Shikimate kinase is a bacterial enzyme that phosphorylates shikimate on the pathway to the aromatic amino acids. The site addressed here was a largely helical surface, with hydrophobic patches set among charged side chains and a short loop at one edge.

Target sequence: MAEKRNIFLIGPMGAGKSTIGRQLAQMLGMEFIDSDAVIEERAGADIDWIFDLEGETGFRKREERIINELTQNQGVVLSTGGGSVLSKENRNVLSARGIVIYLETTVDKQFERTQRDKKRPLLQTENPRETLEALAKVRNPLYEEIADITLQTDEQSAKLVATHIIELIDNLQ

Starting minibinder: STPEDRVLFEVIAYLQDRFPGDPEAEKAIAFVESFTEEERKENFLPLLRYLVAMVDKKEAEAAQ

Predicted starting complex, target first:
Amino acid sequence: MAEKRNIFLIGPMGAGKSTIGRQLAQMLGMEFIDSDAVIEERAGADIDWIFDLEGETGFRKREERIINELTQNQGVVLSTGGGSVLSKENRNVLSARGIVIYLETTVDKQFERTQRDKKRPLLQTENPRETLEALAKVRNPLYEEIADITLQTDEQSAKLVATHIIELIDNLQ
Amino acid sequence: STPEDRVLFEVIAYLQDRFPGDPEAEKAIAFVESFTEEERKENFLPLLRYLVAMVDKKEAEAAQ
Repeated sequence: MAEKRNIFLIGPMGAGKSTIGRQLAQMLGMEFIDSDAVIEERAGADIDWIFDLEGETGFRKREERIINELTQNQGVVLSTGGGSVLSKENRNVLSARGIVIYLETTVDKQFERTQRDKKRPLLQTENPRETLEALAKVRNPLYEEIADITLQTDEQSAKLVATHIIELIDNLQ
Repeated sequence: STPEDRVLFEVIAYLQDRFPGDPEAEKAIAFVESFTEEERKENFLPLLRYLVAMVDKKEAEAAQ
């Protein structure tokens, strides 16, 4: 019997990874997992609290362990945090263990979609738009490096985007 | 850590990963690291722009 491939969603916050990922998993009869949710569940704390207590280094070590574990599954749709690609180990396991879908969005769209969530730490900096631009500059090359499929999510519904992803995956075979 | 430091050190990590051993990149990183956390927060945008300019410079050099 054919082995089900994993599908890994990468991209910035505001790209719709969780919404599109849930829809995709439902349509394919696969399990949906959000790595950030697993990190919070295992830690018993929100990600921001983990950053406050353990710093970025502590958070990234937790993230690396969880992503390594989750990518050893079979037939899952995994949504990853926007900064997960900063880890070379994460890029290696994502690239090796599944089909990597980069959900691309612009900084303008990111900023528009995230303005309402004032609790996000990046929106608390002096110039949030310029912050997002800087992060895109250093993250986008890493997304592009491992992506098997890149897809702009624009104003499309999660169902339509998920349908396109399925078509694109079929074309890879 | 502060949100400012999270951003600044993400850009630093990118420079270290993509341009390891580059003397100019190492000097820029050391300069930013010489500030305290509070000083980096107070000078966030100038420091961010400084690091981003270094990324732009090194990527342009690598593309030649």

The 64-residue binder met this surface with its first and third helices. Each step made several substitutions in the incumbent, the best design up to that point. All structures and binding outcomes described here were computed, not measured.

Step 1 changed binder Glu4 to Asn, Tyr14 to Leu, Arg18 to His and Leu48 to Tyr. On the target, the original residues had touched Thr125, the Val138 and Leu142 patch, Glu145 and Ala134, respectively. Predicted binding was severely impaired. The variant had no reliable placement on the target, so no single substitution could be blamed.

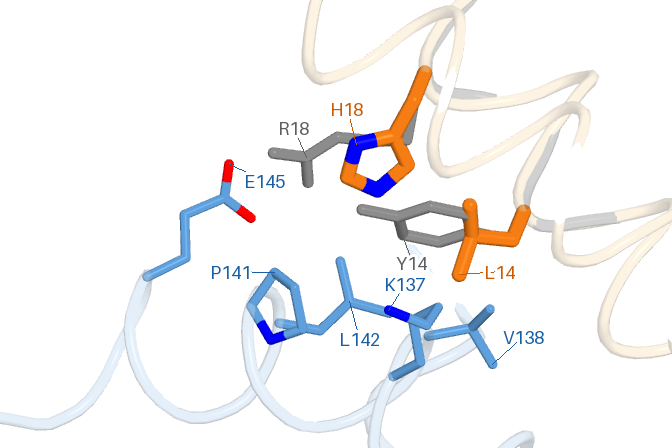
Arg18 to His and Tyr14 to Leu, overlaid on the earlier pose near target Val138, Leu142 and Glu145, with old side chains gray, new ones orange and target residues blue. Here and below, any dashes link polar atoms that lie close in one sampled model; the text follows the consensus of the predictions, so the two can differ.

Step 2 changed Tyr14 to His and Leu45 to Tyr, the leucine having rested on target loop residues Glu126 and Asn127. In this variant, the modelled interaction was weakened, and the pose became uncertain. Histidine may have covered the target's Val138 and Leu142 less well, or tyrosine may have been awkward beside the loop.

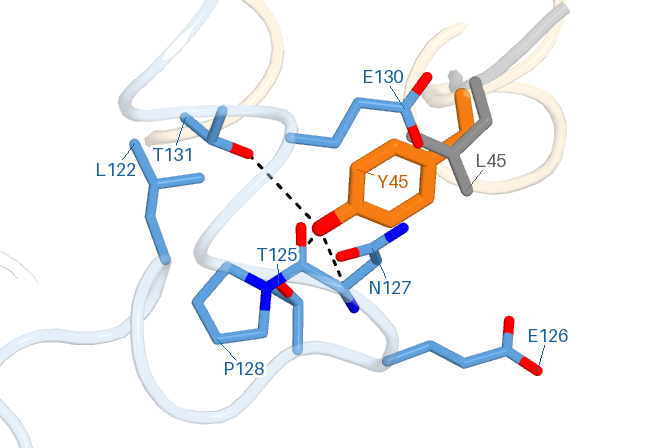
Leu45 to Tyr beside target Glu126, Asn127 and Glu130.

Step 3 changed Pro3, which lay against target Pro121, to Ala, and Arg49, which formed a salt bridge with target Glu130, to Lys. Relative to the incumbent, the pair lowered predicted affinity. No dependable pose emerged. Lysine kept the charge, so the cost may have come from losing arginine's broad guanidinium group or the proline ring.

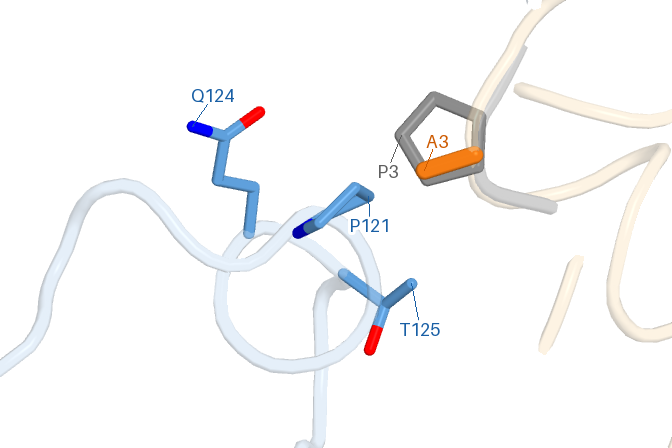
Pro3 to Ala near target Pro121, Gln124 and Thr125.

Step 4 changed Glu10 to Asp and Leu45 to Asn. The glutamate had lain across target Leu86 and Leu135 and paired with Arg139, despite the like charge of target Glu56 nearby. Computed binding was impaired, and the binder's position was left unresolved. Aspartate is one carbon shorter and may have struggled to reach the arginine, though asparagine also removed hydrophobic surface from the loop contact.

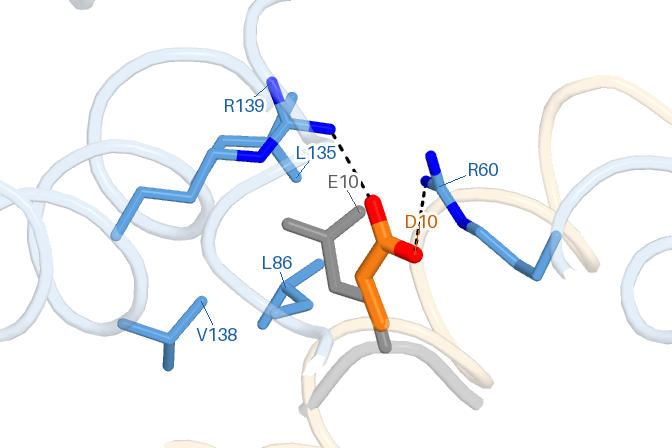
Glu10 to Asp among target Arg60, Leu86, Leu135 and Arg139.

Step 5 revisited those positions, changing Glu10 to Trp and Leu45 to His. The predicted interaction was weakened. Trp10 spread over the target's Arg60, Gly82, Gly83, Leu86, Leu135 and Arg139, while His45 hydrogen-bonded to target Glu130 and the Asn127 backbone. These additions perhaps failed to repay the lost salt bridge and a lost contact between binder Val55 and target Lys137.

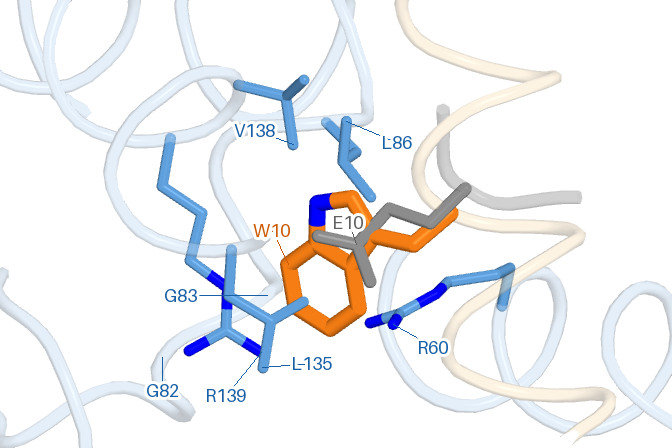
Glu10 to Trp with target Arg60, Gly82, Gly83, Leu86, Leu135 and Arg139.

Step 6 changed Glu4 to Val, Phe9 to His, Leu45 to Tyr and Val55 to Asp. Glu4 and Leu45 had met the target's loop, Phe9 had grazed its Glu56, and Val55 had leaned on its Lys137. Against the incumbent, the set sharply lowered expected affinity. Without a trustworthy pose, the cause stayed open, although Tyr45 had now appeared in two losing variants.

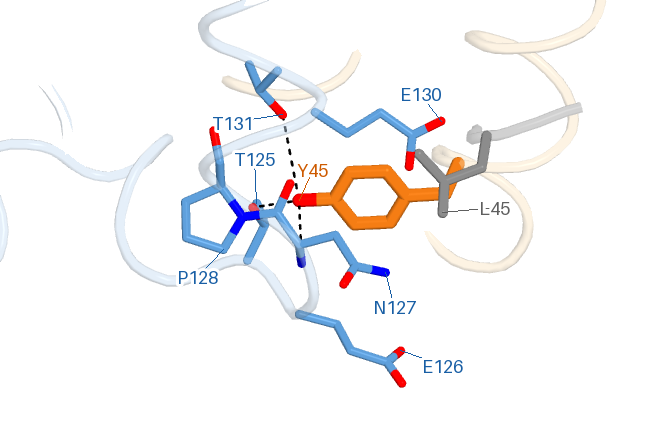
Leu45 to Tyr alongside target Thr125, Glu126 and Asn127.

Step 7 changed Glu4 to Asp, Tyr14 to Glu, Phe44 to Leu and Val52 to Ile. Besides the Glu4 and Tyr14 contacts already described, Phe44 had touched target Thr125, and Val52 target Ala134 and Lys137. Modelled binding was greatly impaired, with no well-defined complex. A carboxylate facing the target's hydrophobic Val138 and Leu142 was one plausible cause, since burying an unpaired charge is costly.

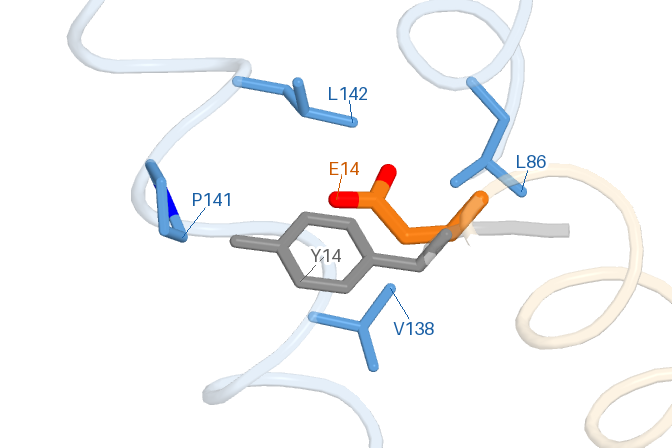
Tyr14 to Glu facing target Leu86, Val138, Pro141 and Leu142.

Step 8 changed Val11, which sat on target Val138, to Ile, and Tyr50, which had no consistent target contact, to Lys. The predicted interaction was strengthened, and this variant became the incumbent. Ile11 stayed on Val138, Lys50 made no lasting contact, and binder Leu48 now reached target Glu130. Isoleucine's extra carbon may have filled the hydrophobic contact better, though an indirect effect of Lys50 was also possible.

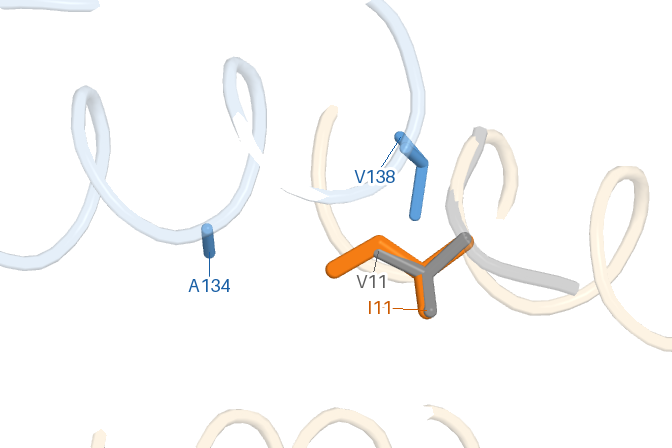
Val11 to Ile near target Ala134 and Val138.

Step 9 changed Glu10 to Val, Ile11 to Met, Phe44 to Ser and Asp56 to Trp. Glu10 and Asp56 had formed salt bridges with target Arg139 and Lys137, while Ile11 and Phe44 had covered target Val138 and Thr125. Compared with the new incumbent, these substitutions cut predicted affinity steeply. No convincing pose remained, perhaps because two charge pairs and an aromatic contact were removed together.

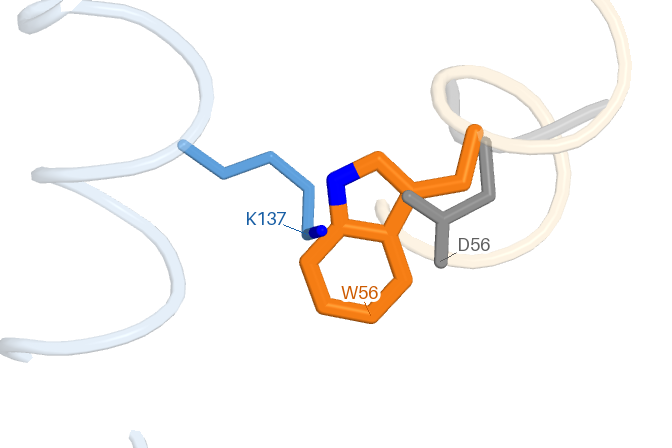
Asp56 to Trp, overlaid on the earlier pose beside target Lys137.

Step 10 changed Glu4 to Pro, Arg18 to Gln, Phe44 to Tyr and Glu59 to Asp. Glu4 and Phe44 had both touched target Thr125, Arg18 had paired with target Glu145, and Glu59 had no regular partner. Computed binding was improved, and all four were carried forward.

Tyr44 kept the Thr125 contact and added a hydrogen bond to target Thr131. Pro4 and Gln18 only brushed the target, and Asp59 remained unengaged. Elsewhere, binder Val7 reached target Leu135, and binder Ser1 bonded to the backbone of target Phe51. The tyrosine hydroxyl offered the most direct explanation, although proline also suits the first turn of a helix.

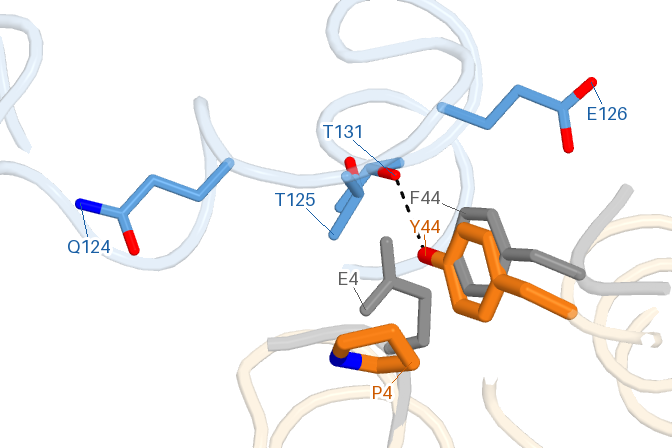
Phe44 to Tyr and Glu4 to Pro near target Thr125, Glu126 and Thr131.

Step 11 restored four starting residues, changing Ile11 to Val, Gln18 to Arg, Tyr44 to Phe and Asp59 to Glu. Of the outgoing residues, Ile11 and Tyr44 had made the firm contacts, with target Val138 and with Thr125 and Thr131. The modelled interaction was greatly weakened. Arg18 regained target Glu145, but the Thr131 hydrogen bond vanished. Binder Val7 lost target Leu135, binder Leu48 lost target Glu130, and binder Glu10 lost a salt bridge that the incumbent made with target Arg60. One recovered charge pair apparently could not offset this wider loosening.

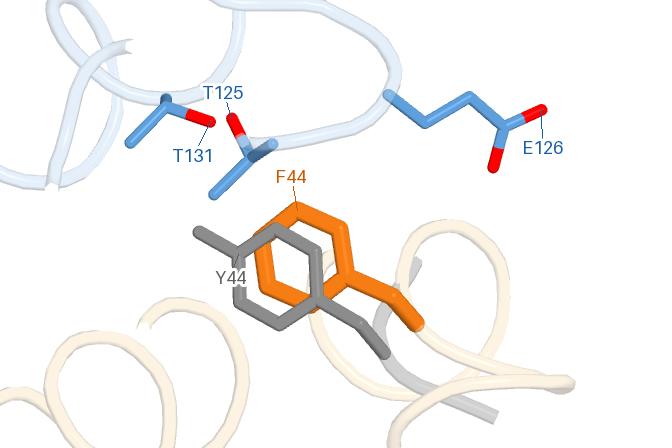
Tyr44 to Phe beside target Thr125, Glu126 and Thr131.

Step 12 changed Val7, which nestled against target Thr131 and Leu135, to Leu, and Glu10, which bridged target Arg60 and Arg139, to Asn. Relative to the incumbent, the pair greatly lowered expected affinity. The complex could not be placed with confidence. Asparagine had no charge to offer the arginines, and leucine may have fitted poorly in the valine's space.

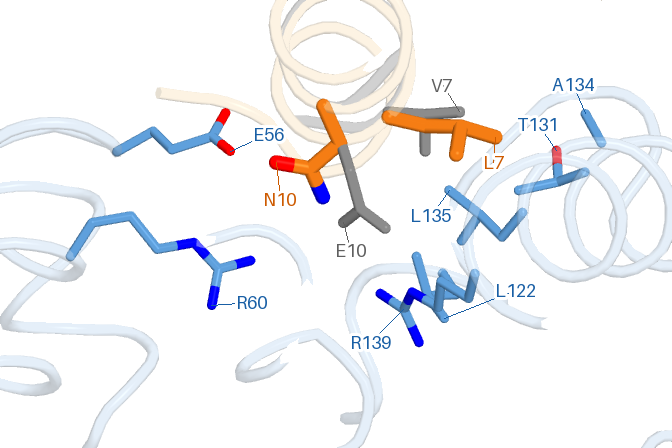
Glu10 to Asn and Val7 to Leu, overlaid on the earlier pose near target Arg60, Thr131, Leu135 and Arg139.

Step 13 altered the same two contacts, changing Val7 to Thr and Glu10 to Asp. Predicted binding was severely impaired, again without a settled pose. Threonine preserved valine's shape and aspartate preserved glutamate's charge, suggesting that hydrophobicity at position 7, reach at position 10, or both mattered.

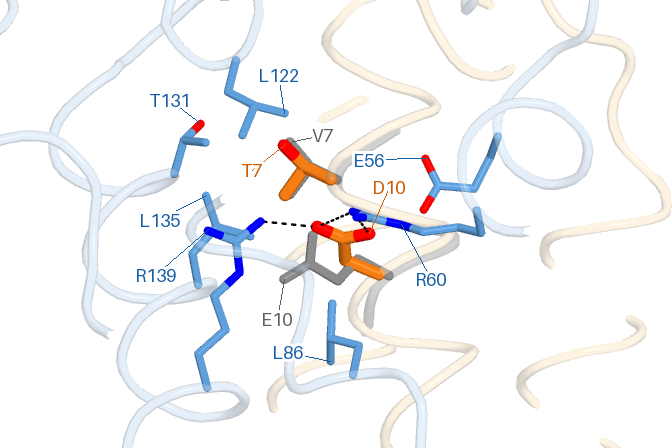
Glu10 to Asp and Val7 to Thr near target Arg60, Thr131, Leu135 and Arg139.

Step 14 changed Tyr14 to Leu and Gln18 to Met. The tyrosine had spanned target Val138 and Leu142, whereas the glutamine had only skimmed target Arg91 and Leu142. The computed interaction was much weakened. Leu14 touched Val138 alone, Met18 found no stable partner, and binder Arg49 and Val55 lost packing against target Glu130 and Lys137. Hydrophobicity alone seemed insufficient at position 14, where the large ring had covered more of the patch.

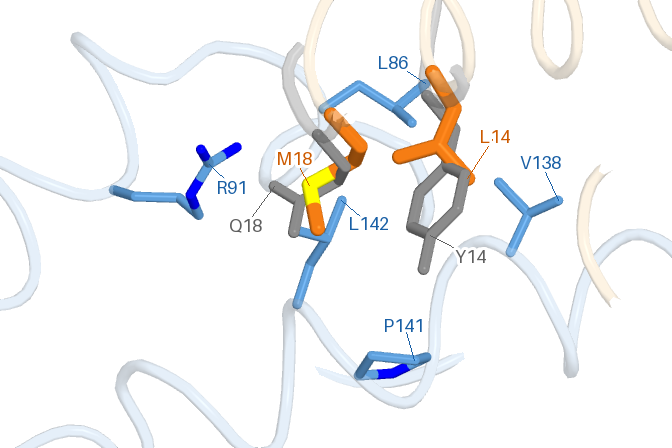
Tyr14 to Leu and Gln18 to Met near target Arg91, Val138 and Leu142.

Step 15 changed Arg6 to Lys and Glu10 to His. The arginine had paired with target Asp48 and lain against Phe51 and Pro121, while the glutamate had held its two target arginines. Against the incumbent, this combination sharply lowered predicted affinity. Lys6 kept Asp48 and Phe51 but missed Pro121, and binder Ile11 left target Val138. His10 hydrogen-bonded to target Glu56, Arg60 and Arg139, which may have been a poor exchange for two salt bridges.

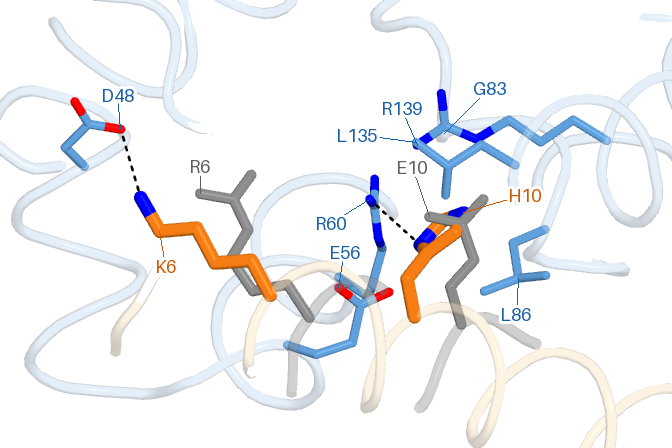
Glu10 to His and Arg6 to Lys with target Asp48, Glu56, Arg60 and Arg139.

Step 16 changed Pro4, in only glancing contact with target Thr125, to Asp, and the arginine-bound Glu10 to Asp. Modelled binding was greatly impaired, and no reliable pose was found. Asp10 had now lost alongside three different partner substitutions, which pointed to its shorter reach without isolating it.

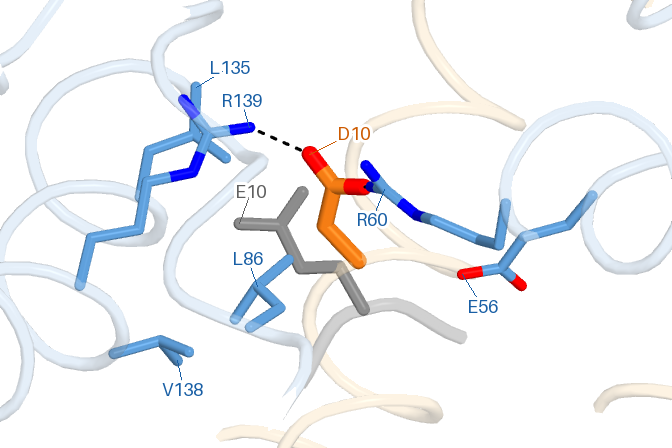
Glu10 to Asp near target Glu56, Arg60, Leu135 and Arg139.

Step 17 changed Lys27 to Glu in the second helix and Glu39 to Gln in the third, neither having had a persistent target contact. The predicted interaction was strengthened, making this variant the incumbent. The new residues also stayed clear of the interface, but binder Tyr14 gained target Leu86, and binder Ser1 gained a backbone hydrogen bond to target Asp52. Any effect was presumably indirect, and the contacts did not reveal its origin.

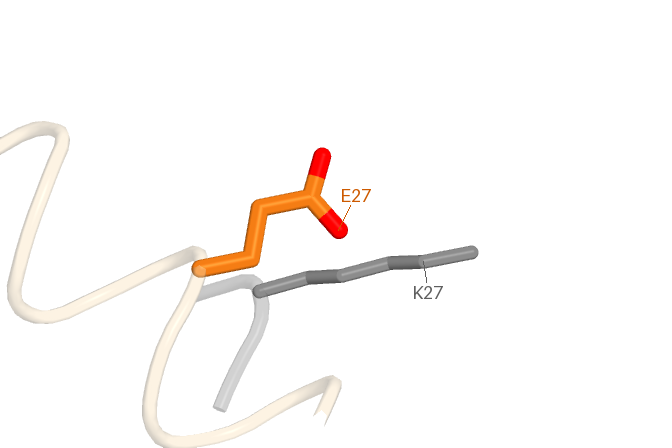
Lys27 to Glu, with no target residue close enough to be drawn.

Step 18 changed Ile11, seated on target Val138, to Val, and Gln18, at the fringe of the site, to Arg. Compared with the incumbent, the pair lowered expected affinity. Val11 still touched Val138, while Arg18 merely grazed target Pro141. Binder Pro3, Arg6 and Val7 lost target Gln124, Pro121 and Leu135, respectively, suggesting a less snug first helix. The drop was milder than in step 11, consistent with a contribution from the retained Tyr44, although other positions also differed.

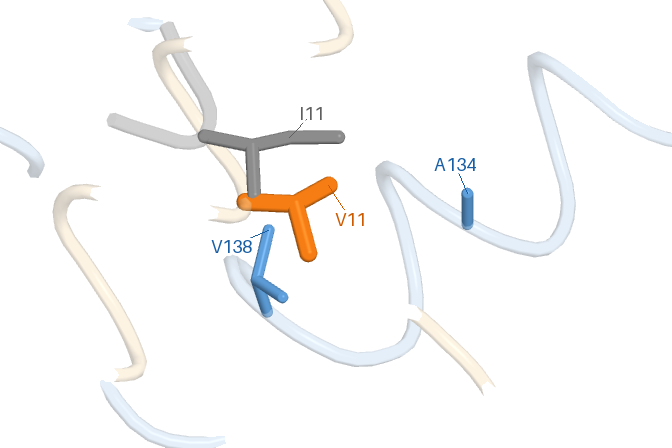
Ile11 to Val near target Ala134 and Val138.

The best design overall came from step 17, with a confidently modelled interface and far better predicted binding than the start. It carried Pro4, Ile11, Gln18, Glu27, Gln39, Tyr44, Lys50 and Asp59.

Final sequence: STPPDRVLFEIIAYLQDQFPGDPEAEEAIAFVESFTEEQRKENYLPLLRKLVAMVDKKDAEAAQ

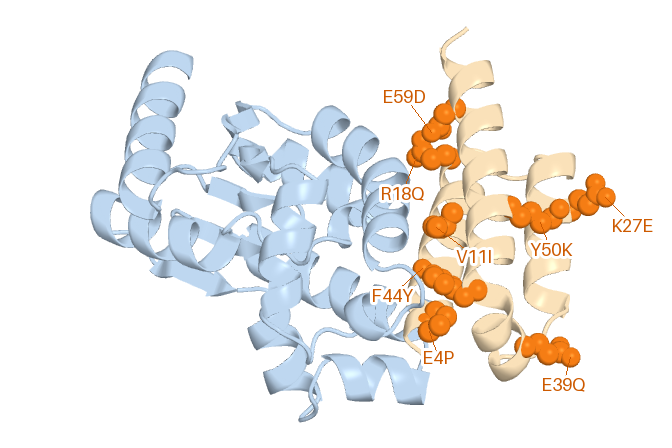
The final complex, with the target pale blue, the binder pale orange and side chains that differ from the start shown as orange spheres.

Because substitutions always came in groups, the preferences at individual positions remained inferences. On the binder's first helix, the predictions favored Glu10, long enough to cross target Leu86 and Leu135 and pair with Arg60 and Arg139. Around it, they favored compact, hydrophobic Val7 against target Thr131 and Leu135, Ile11 on Val138, and a broad Tyr14 ring over Leu86, Val138 and Leu142. Arg6 suited target Asp48, Phe51 and Pro121 by combining charge with packing.

On the third helix, they favored Tyr44 hydrogen-bonding to target Thr131, Leu45 against the loop, and aliphatic Leu48, Val52 and Val55 along the helix bearing target Ala134 and Lys137. Binder Arg49 and Asp56 complemented target Glu130 and Lys137, whereas the salt bridge from position 18 appeared dispensable. The predictions argued against shortening or neutralizing Glu10, shrinking or charging Tyr14, putting polar or aromatic residues at position 45, and trading established salt bridges for additional packing or hydrogen bonds.